The starting design was a 64-residue minibinder modelled against an AFG1-like ATPase family protein from Rhodococcus.

Target sequence: MDVFDRAAHGAGFVLDPAQRAAAERMAAMDLTTGRGIYLWGPVGRGKTWLMDVFRDGMSGVRTLRVHFHEFFRRLHELVHTQGIERALDSLLERCKILFFDEFHVHDVGDGALLTRLLGALRKRKVTLVVTSNYPPDGLMPNPLFHETFVPTIEVLKARMEVVEVSGAVDYRGSGTGSLRFGAGRYLTDAATLQWPAAGDRVTLRPTTQPITALSAAGDLVWFEFADLCERPTSTLDYLSLAAAYPRWVLSGVPQMVDASPDGVQRFCNVVDILHDQDTELTLVGADWRVPGADPVAGGLDLARTRSRLALLR

Starting binder: MKKRVTYRMTDEELQFVRNKFEQFGEEFPDVIGKHDDGTFTFESANEYYLILLEFLAALVARRR

Modelled complex:
Amino acid sequence: MDVFDRAAHGAGFVLDPAQRAAAERMAAMDLTTGRGIYLWGPVGRGKTWLMDVFRDGMSGVRTLRVHFHEFFRRLHELVHTQGIERALDSLLERCKILFFDEFHVHDVGDGALLTRLLGALRKRKVTLVVTSNYPPDGLMPNPLFHETFVPTIEVLKARMEVVEVSGAVDYRGSGTGSLRFGAGRYLTDAATLQWPAAGDRVTLRPTTQPITALSAAGDLVWFEFADLCERPTSTLDYLSLAAAYPRWVLSGVPQMVDASPDGVQRFCNVVDILHDQDTELTLVGADWRVPGADPVAGGLDLARTRSRLALLR
Amino acid sequence: MKKRVTYRMTDEELQFVRNKFEQFGEEFPDVIGKHDDGTFTFESANEYYLILLEFLAALVARRR
């Protein structure tokens, strides 16, 4: 994990929860098993960057990094002139880890060659790491040929850990509590919580403007919606506070119709930042996950916020 | 060097596979034998076409 955190810091950003989860899976790879990683998700999620950071950390291991289309174009040429075994010997020369960027199968010829390649990688004990915009079941989408390709898809799934890097979609990892945001809760009954005493109130200055908290002690900060979202607070305030407090409570969440437009936008910004920082969030009040009378053609991206709120228990 | 492979196929399945090679613009292997056990033997000097044939032979076998 330190390699990924240092690389992200040097590049001037922080890994979001999905990127962090993927980096953790890559860092936990046991190369002695021969099991690879199939990293997939939408364009622009940093899959290639994650793969390249992992590859750069593989000192003392012979690796080969290829783009899918160019590798298969070259393989086609070599198979034509030398046959498949000599072509693979030439392309894979002492390689221990093969990195494929932009892995996807559209063409039946590439699919046929990939089937043979996977057998050769197993025989040569080459570990496979890929990035793709498609899950394994989305490979070879042509319905005429997809069914014949299914055995090859099953080999990929059996030999590789499939990891999705999505923007707002929570990944269910193998361990409990591995995602702090997903460990948060959305409560409609305030009676289940131990509330701060009136004397616990404190004024915080995360940037320049004061923000009242009901309490701020240890790793926990507690805000009322009115004090955080209905005051002129900013995303810089939320970033600073999330860095200082890994656990948040936000109480007094009103019905959406009762919040100001700016208050709704600030709440969405808080949820966005706490999700991206993997902060444990407990919300108390009206449940904005429940579909309701949203503003018609509203300028707010409530769908994204609701998708993130759906991760809360 | 030319290589040979043998697959179970009906005449209709062979024509289907041949039509797919034509559709893809790929050279269909030479058919050098039709056998009483319901198999055909194919030959090509270019192993790529035999690999593609293997894939399509599996397709027709699954559709039975």

The binder sat mainly on its second helix. There, Tyr48, Ile51, Leu52, Phe55 and Leu59 covered a largely nonpolar target surface that included Ile84, Val108, Ala112, Leu113, Phe145 and Phe149. Binder Glu54 formed a salt bridge with target Arg116, while Phe24, from the binder's first helix, met target Val108 and Phe145.

Every structure and binding outcome here came from computation rather than experiment. Each round made one substitution in the reference, meaning the best design so far.

## Round 1: E47I

With E47I, the binder was predicted to grip the target far more loosely than the reference. Glu47, at the start of the second helix, had rested against target Ile84 and hydrogen-bonded to its backbone. An isoleucine side chain cannot make that bond, which may be why the variant could not be placed reliably.

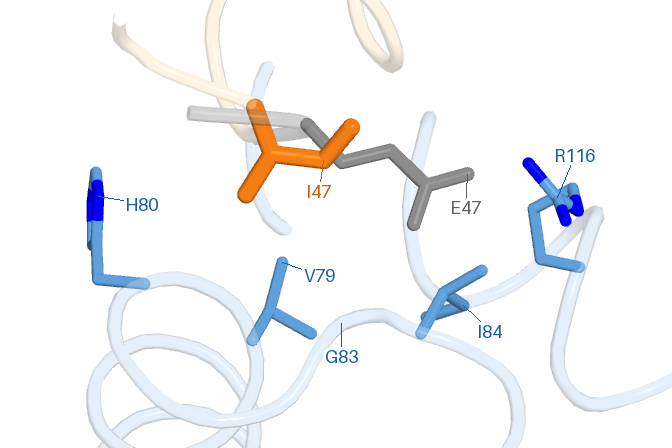
E47I, with the old side chain in gray, the new one in orange, and target residues including Gly83, Ile84 and Arg116 in blue. Each close-up shows one of several predicted models, with close polar atoms joined by dashes; a bond that most other predictions lack is treated as absent in the text.

## Round 2: L59F

When evaluated, L59F was predicted to bind about as strongly as the reference. Leu59, late in the second helix, had touched target Phe145 and Thr148, whereas phenylalanine kept only Thr148. A larger nonpolar group seemed tolerable but offered no advantage, and leucine stayed.

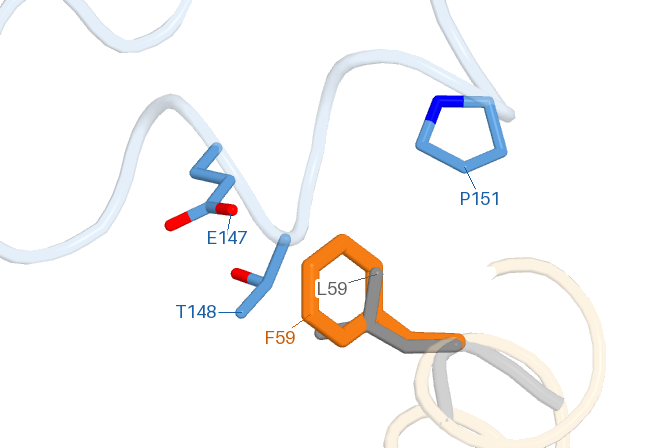
L59F near target Glu147, Thr148 and Pro151, with the old binder laid onto the new pose.

## Round 3: Y48K

The modelled interface after Y48K was plausibly far less stable. Tyr48 had lain against target His76, Gly109 and Leu113, and the lysine variant found no convincing position. A flexible, charged chain was probably a poor replacement for a broad ring.

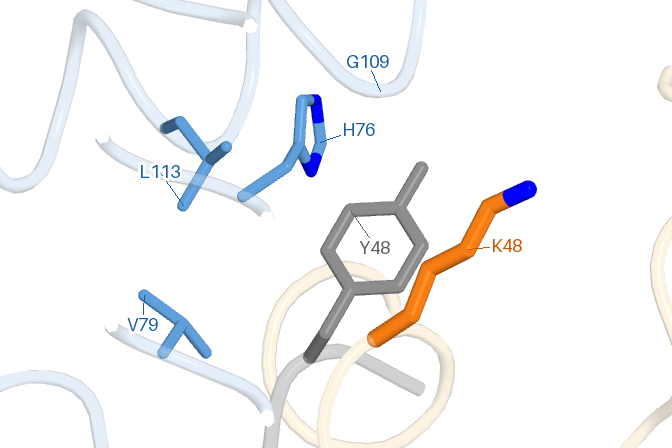
Y48K beside target His76, Val79, Gly109 and Leu113.

## Round 4: I51E

Once I51E was made, the expected grip was far looser. Ile51 had nestled among target Ile84, Ala112, Leu113 and Arg116, but no dependable pose emerged with glutamate. Burying a carboxylate there probably cost more than the nearby arginine could repay.

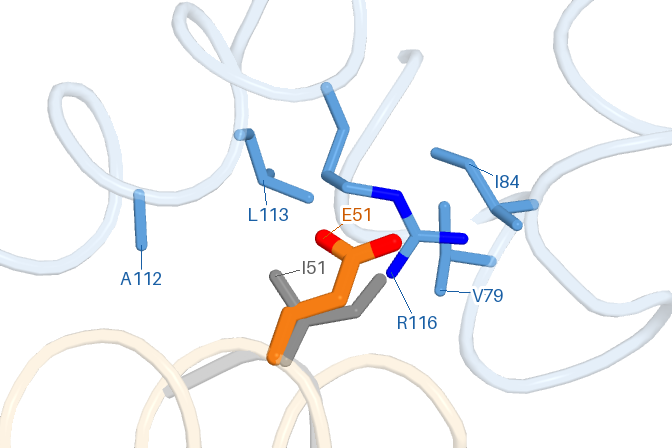
I51E among target Ile84, Ala112, Leu113 and Arg116, with the variant laid onto the earlier design's pose.

## Round 5: A58R

Evaluation of A58R predicted stronger binding, and this design became the reference. Ala58, on the second helix, had only grazed target Thr148, and arginine merely brushed Thr115 and Thr148. Elsewhere, binder Glu47, Tyr49 and Leu59 gained contacts with target Gly83, His80 and Leu144, respectively, while some others lapsed. The benefit may have come from a subtle resettling of the helix.

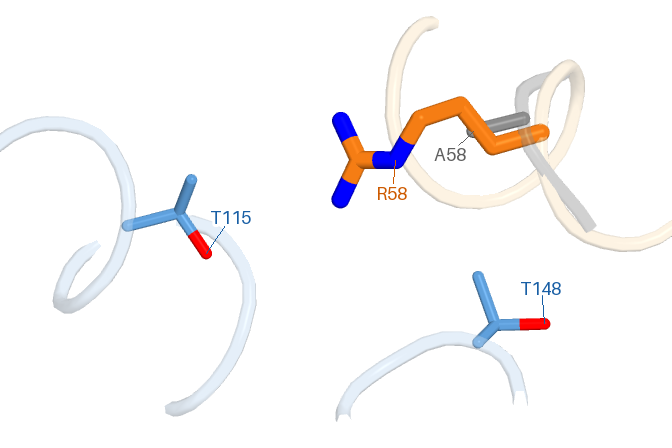
A58R near target Thr115 and Thr148.

## Round 6: N46Y

After N46Y, the computed interface looked far less stable. Asn46, in the loop before the second helix, had leaned on target His80, and tyrosine did too. However, binder Tyr48 and Tyr49 lost that histidine, and Glu47 lost a salt bridge to target Arg116. Despite gains elsewhere, the bulky ring may have unsettled its neighbours.

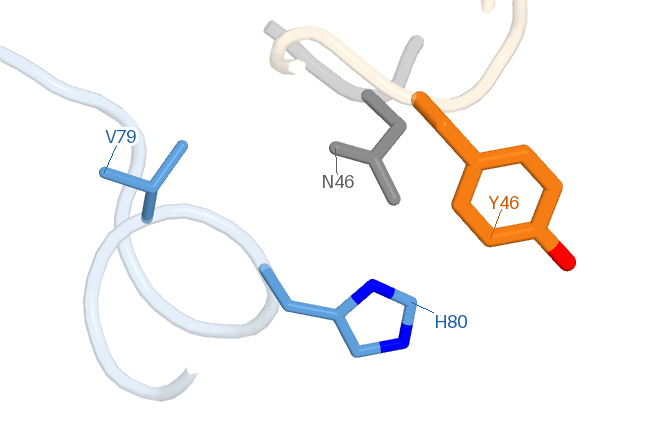
N46Y beside target Val79 and His80.

## Round 7: Q23R

With Q23R, the binder was expected to hold the target more loosely than the reference. Neither side chain at this first-helix position made a lasting target contact. Binder Leu52 lost touch with target Val108, but the contacts gave no clear explanation.

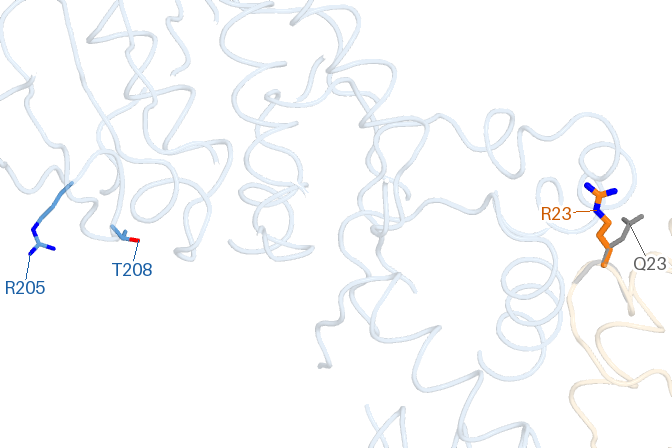
Q23R with target Arg205 and Thr208.

## Round 8: F55E

On evaluation, F55E was predicted to bind more weakly. Phe55, midway along the second helix, had fitted among target Val108, Ala112, Phe145, Thr148 and Phe149, whereas glutamate reached only Ala112 and Thr115. A new salt bridge from binder Arg63 to target Glu147 apparently could not offset the lost hydrophobic packing.

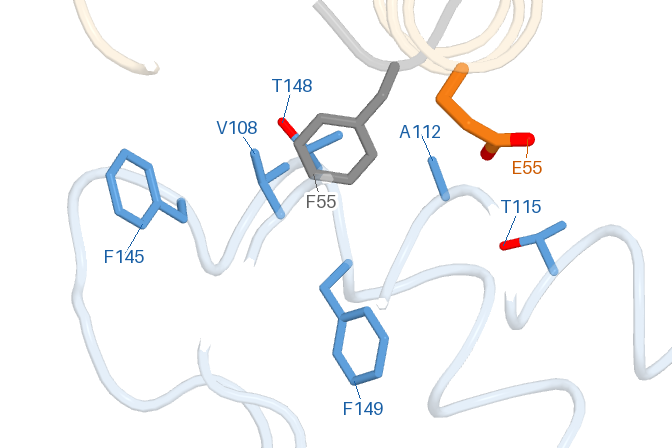
F55E among target Val108, Ala112, Thr115, Phe145, Thr148 and Phe149.

## Round 9: Y48L

The interface modelled for Y48L was plausibly much less stable. In the reference, Tyr48 touched target His76, His80 and Leu113, while leucine yielded no trustworthy placement. Taken with the lysine result, this suggested that the site needed something of tyrosine's shape or chemistry beyond simple hydrophobicity.

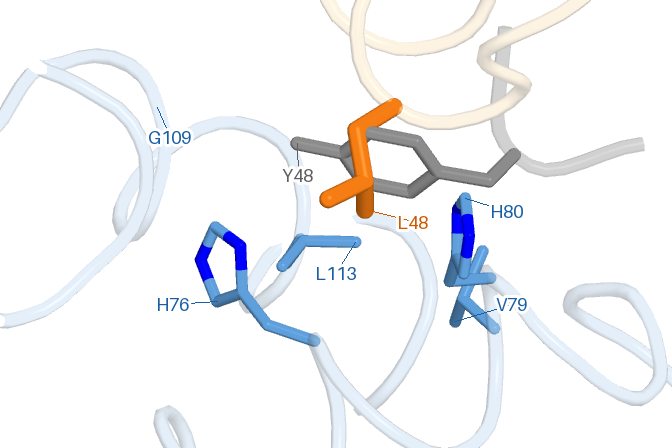
Y48L beside target His76, His80, Gly109 and Leu113.

## Round 10: L52K

Once L52K was made, the predicted grip slackened greatly. Lysine kept leucine's contact with target Val108, reached Gly109 and formed a salt bridge with Asp107. Yet the binder shifted, gaining some contacts while its Phe24, Glu47 and Tyr48 lost links to target Val108, Arg116 and His80, respectively. Accommodating the charge may have compromised the wider fit.

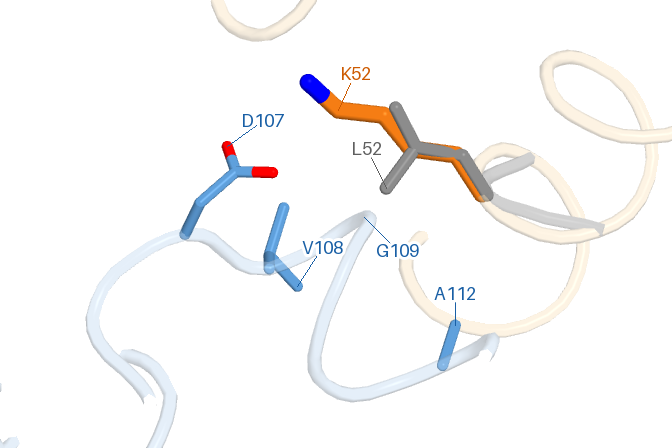
L52K near target Asp107, Val108 and Gly109, with the old binder laid onto the new pose.

## Round 11: R63Y

When evaluated, R63Y was predicted to bind more strongly, and it joined A58R in the reference. Arg63, near the end of the second helix, had only skimmed target Leu144. Tyrosine settled against target Leu239 and Ile273, hydrogen-bonded to Asp276 and made a backbone hydrogen bond to Thr235. Binder Glu12 also reached target Ser234 and Leu236. The ring appeared to recruit a second patch of the target.

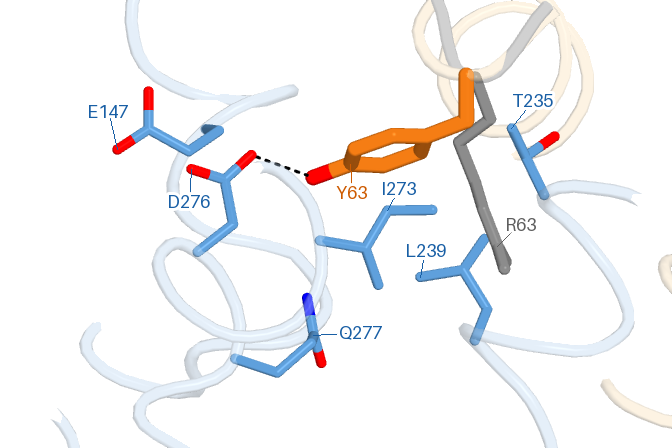
R63Y near target Thr235, Leu239, Ile273 and Asp276, with the old binder laid onto the new pose.

## Round 12: E12R

The computed interface after E12R was plausibly as stable as before, so the reference stood. Glu12, on the first helix, had hydrogen-bonded to target Thr207 and Ser234 while lying near the like-charged Asp237. Arginine removed that repulsion and kept the contacts with Ser234 and Leu236, but lost the Thr207 bond. These effects may have cancelled.

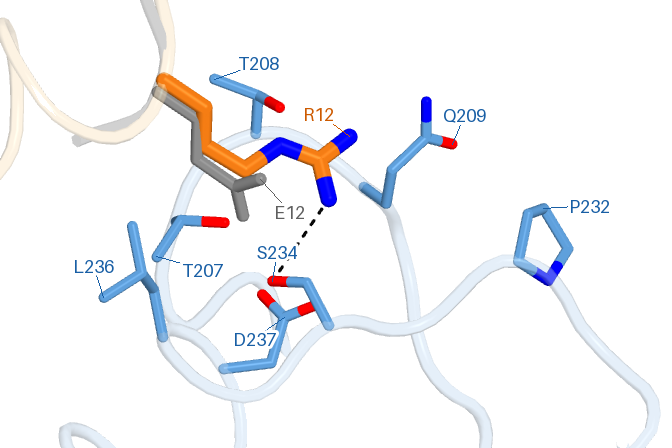
E12R near target Thr207, Ser234, Leu236 and Asp237.

## Round 13: M9L

With M9L, the binder was predicted to grip about as tightly as the reference, and methionine was retained. Neither residue in this binder loop consistently touched the target, so a conservative nonpolar swap probably had little to act on.

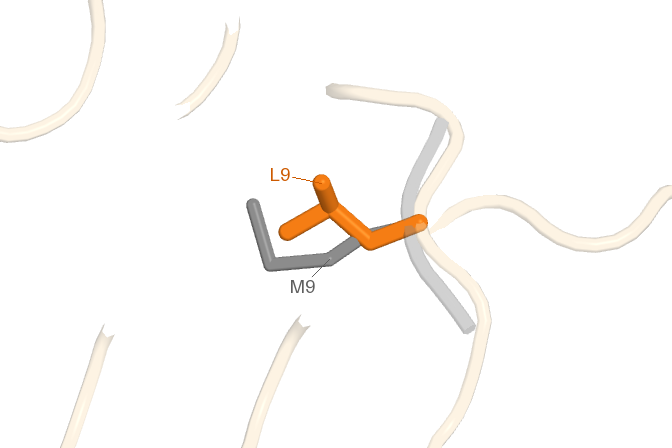
M9L, with no target residue close enough to be drawn.

## Round 14: L59Y

Evaluation of L59Y predicted far weaker binding. Tyrosine kept target Thr148 but traded Leu144 and Phe145 for Glu147 and Leu239. Binder Leu52 and Phe55 also lost target Val108 and Phe145, respectively. Since phenylalanine had been tolerated, the hydroxyl was a possible culprit, although the reference had changed since that comparison.

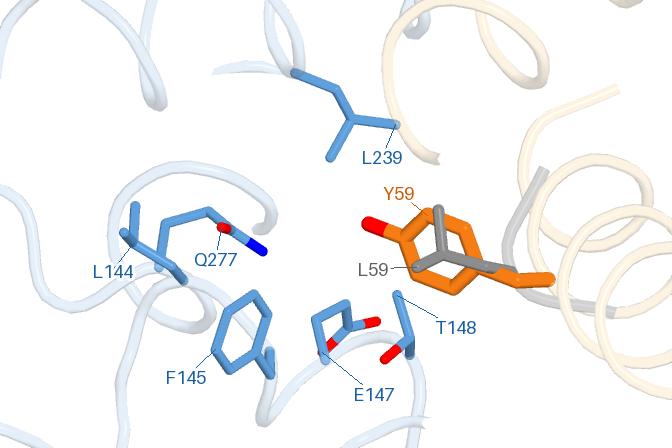
L59Y among target Leu144, Phe145, Glu147, Thr148 and Leu239.

## Round 15: K20M

After K20M, the modelled interface was plausibly more stable, and the substitution was kept. At this first-helix position, both side chains only grazed target Leu144. Nearby, binder Gln15 and Phe16 gained target Thr207 and Ser240, and binder Asn19 hydrogen-bonded to the backbone of target Pro206. Removing the charge perhaps let this helix settle closer, outweighing the loss of binder Arg62's salt bridges and Tyr63's bond to target Asp276.

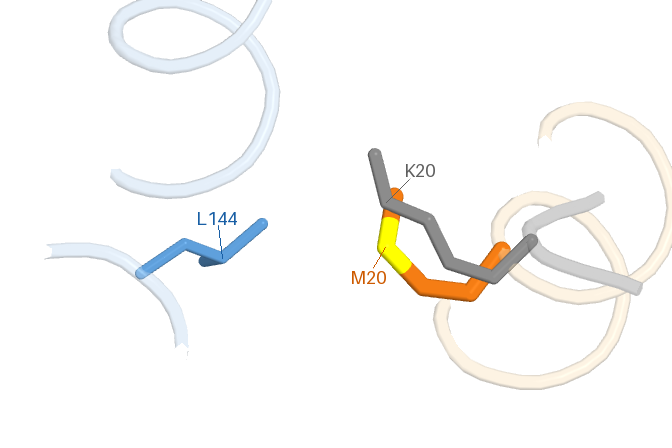
K20M beside target Leu144.

## The resulting design

The best design carried K20M/A58R/R63Y and was predicted to bind far better than the start, with a confidently modelled interface.

Final binder: MKKRVTYRMTDEELQFVRNMFEQFGEEFPDVIGKHDDGTFTFESANEYYLILLEFLARLVARYR

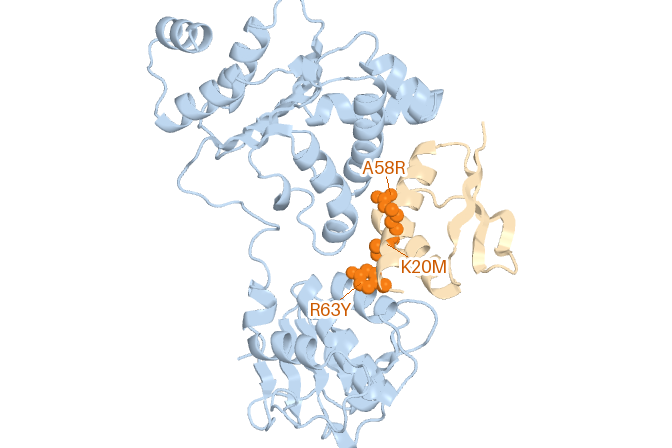
The whole final complex, with the target in pale blue, the binder in pale orange and the K20M/A58R/R63Y side chains as orange spheres.

The predictions favored a binder whose second helix presented tyrosine at 48 and nonpolar side chains at 51, 52, 55 and 59 to the target surface around Val108, Leu113 and Phe145. At its edge, they preferred compact Asn46 and hydrogen-bonding Glu47. Gains came from positions that had scarcely engaged the target: arginine at 58, tyrosine at 63 reaching target Leu239 and Ile273, and uncharged methionine at 20. Binder positions 9 and 12 tolerated the replacements tried.

The changes to avoid, by these predictions, were charges in the nonpolar core, lysine or leucine at 48, isoleucine at 47, tyrosine at 46 or 59, and arginine at 23. Even a new salt bridge did not make up for disturbing the core.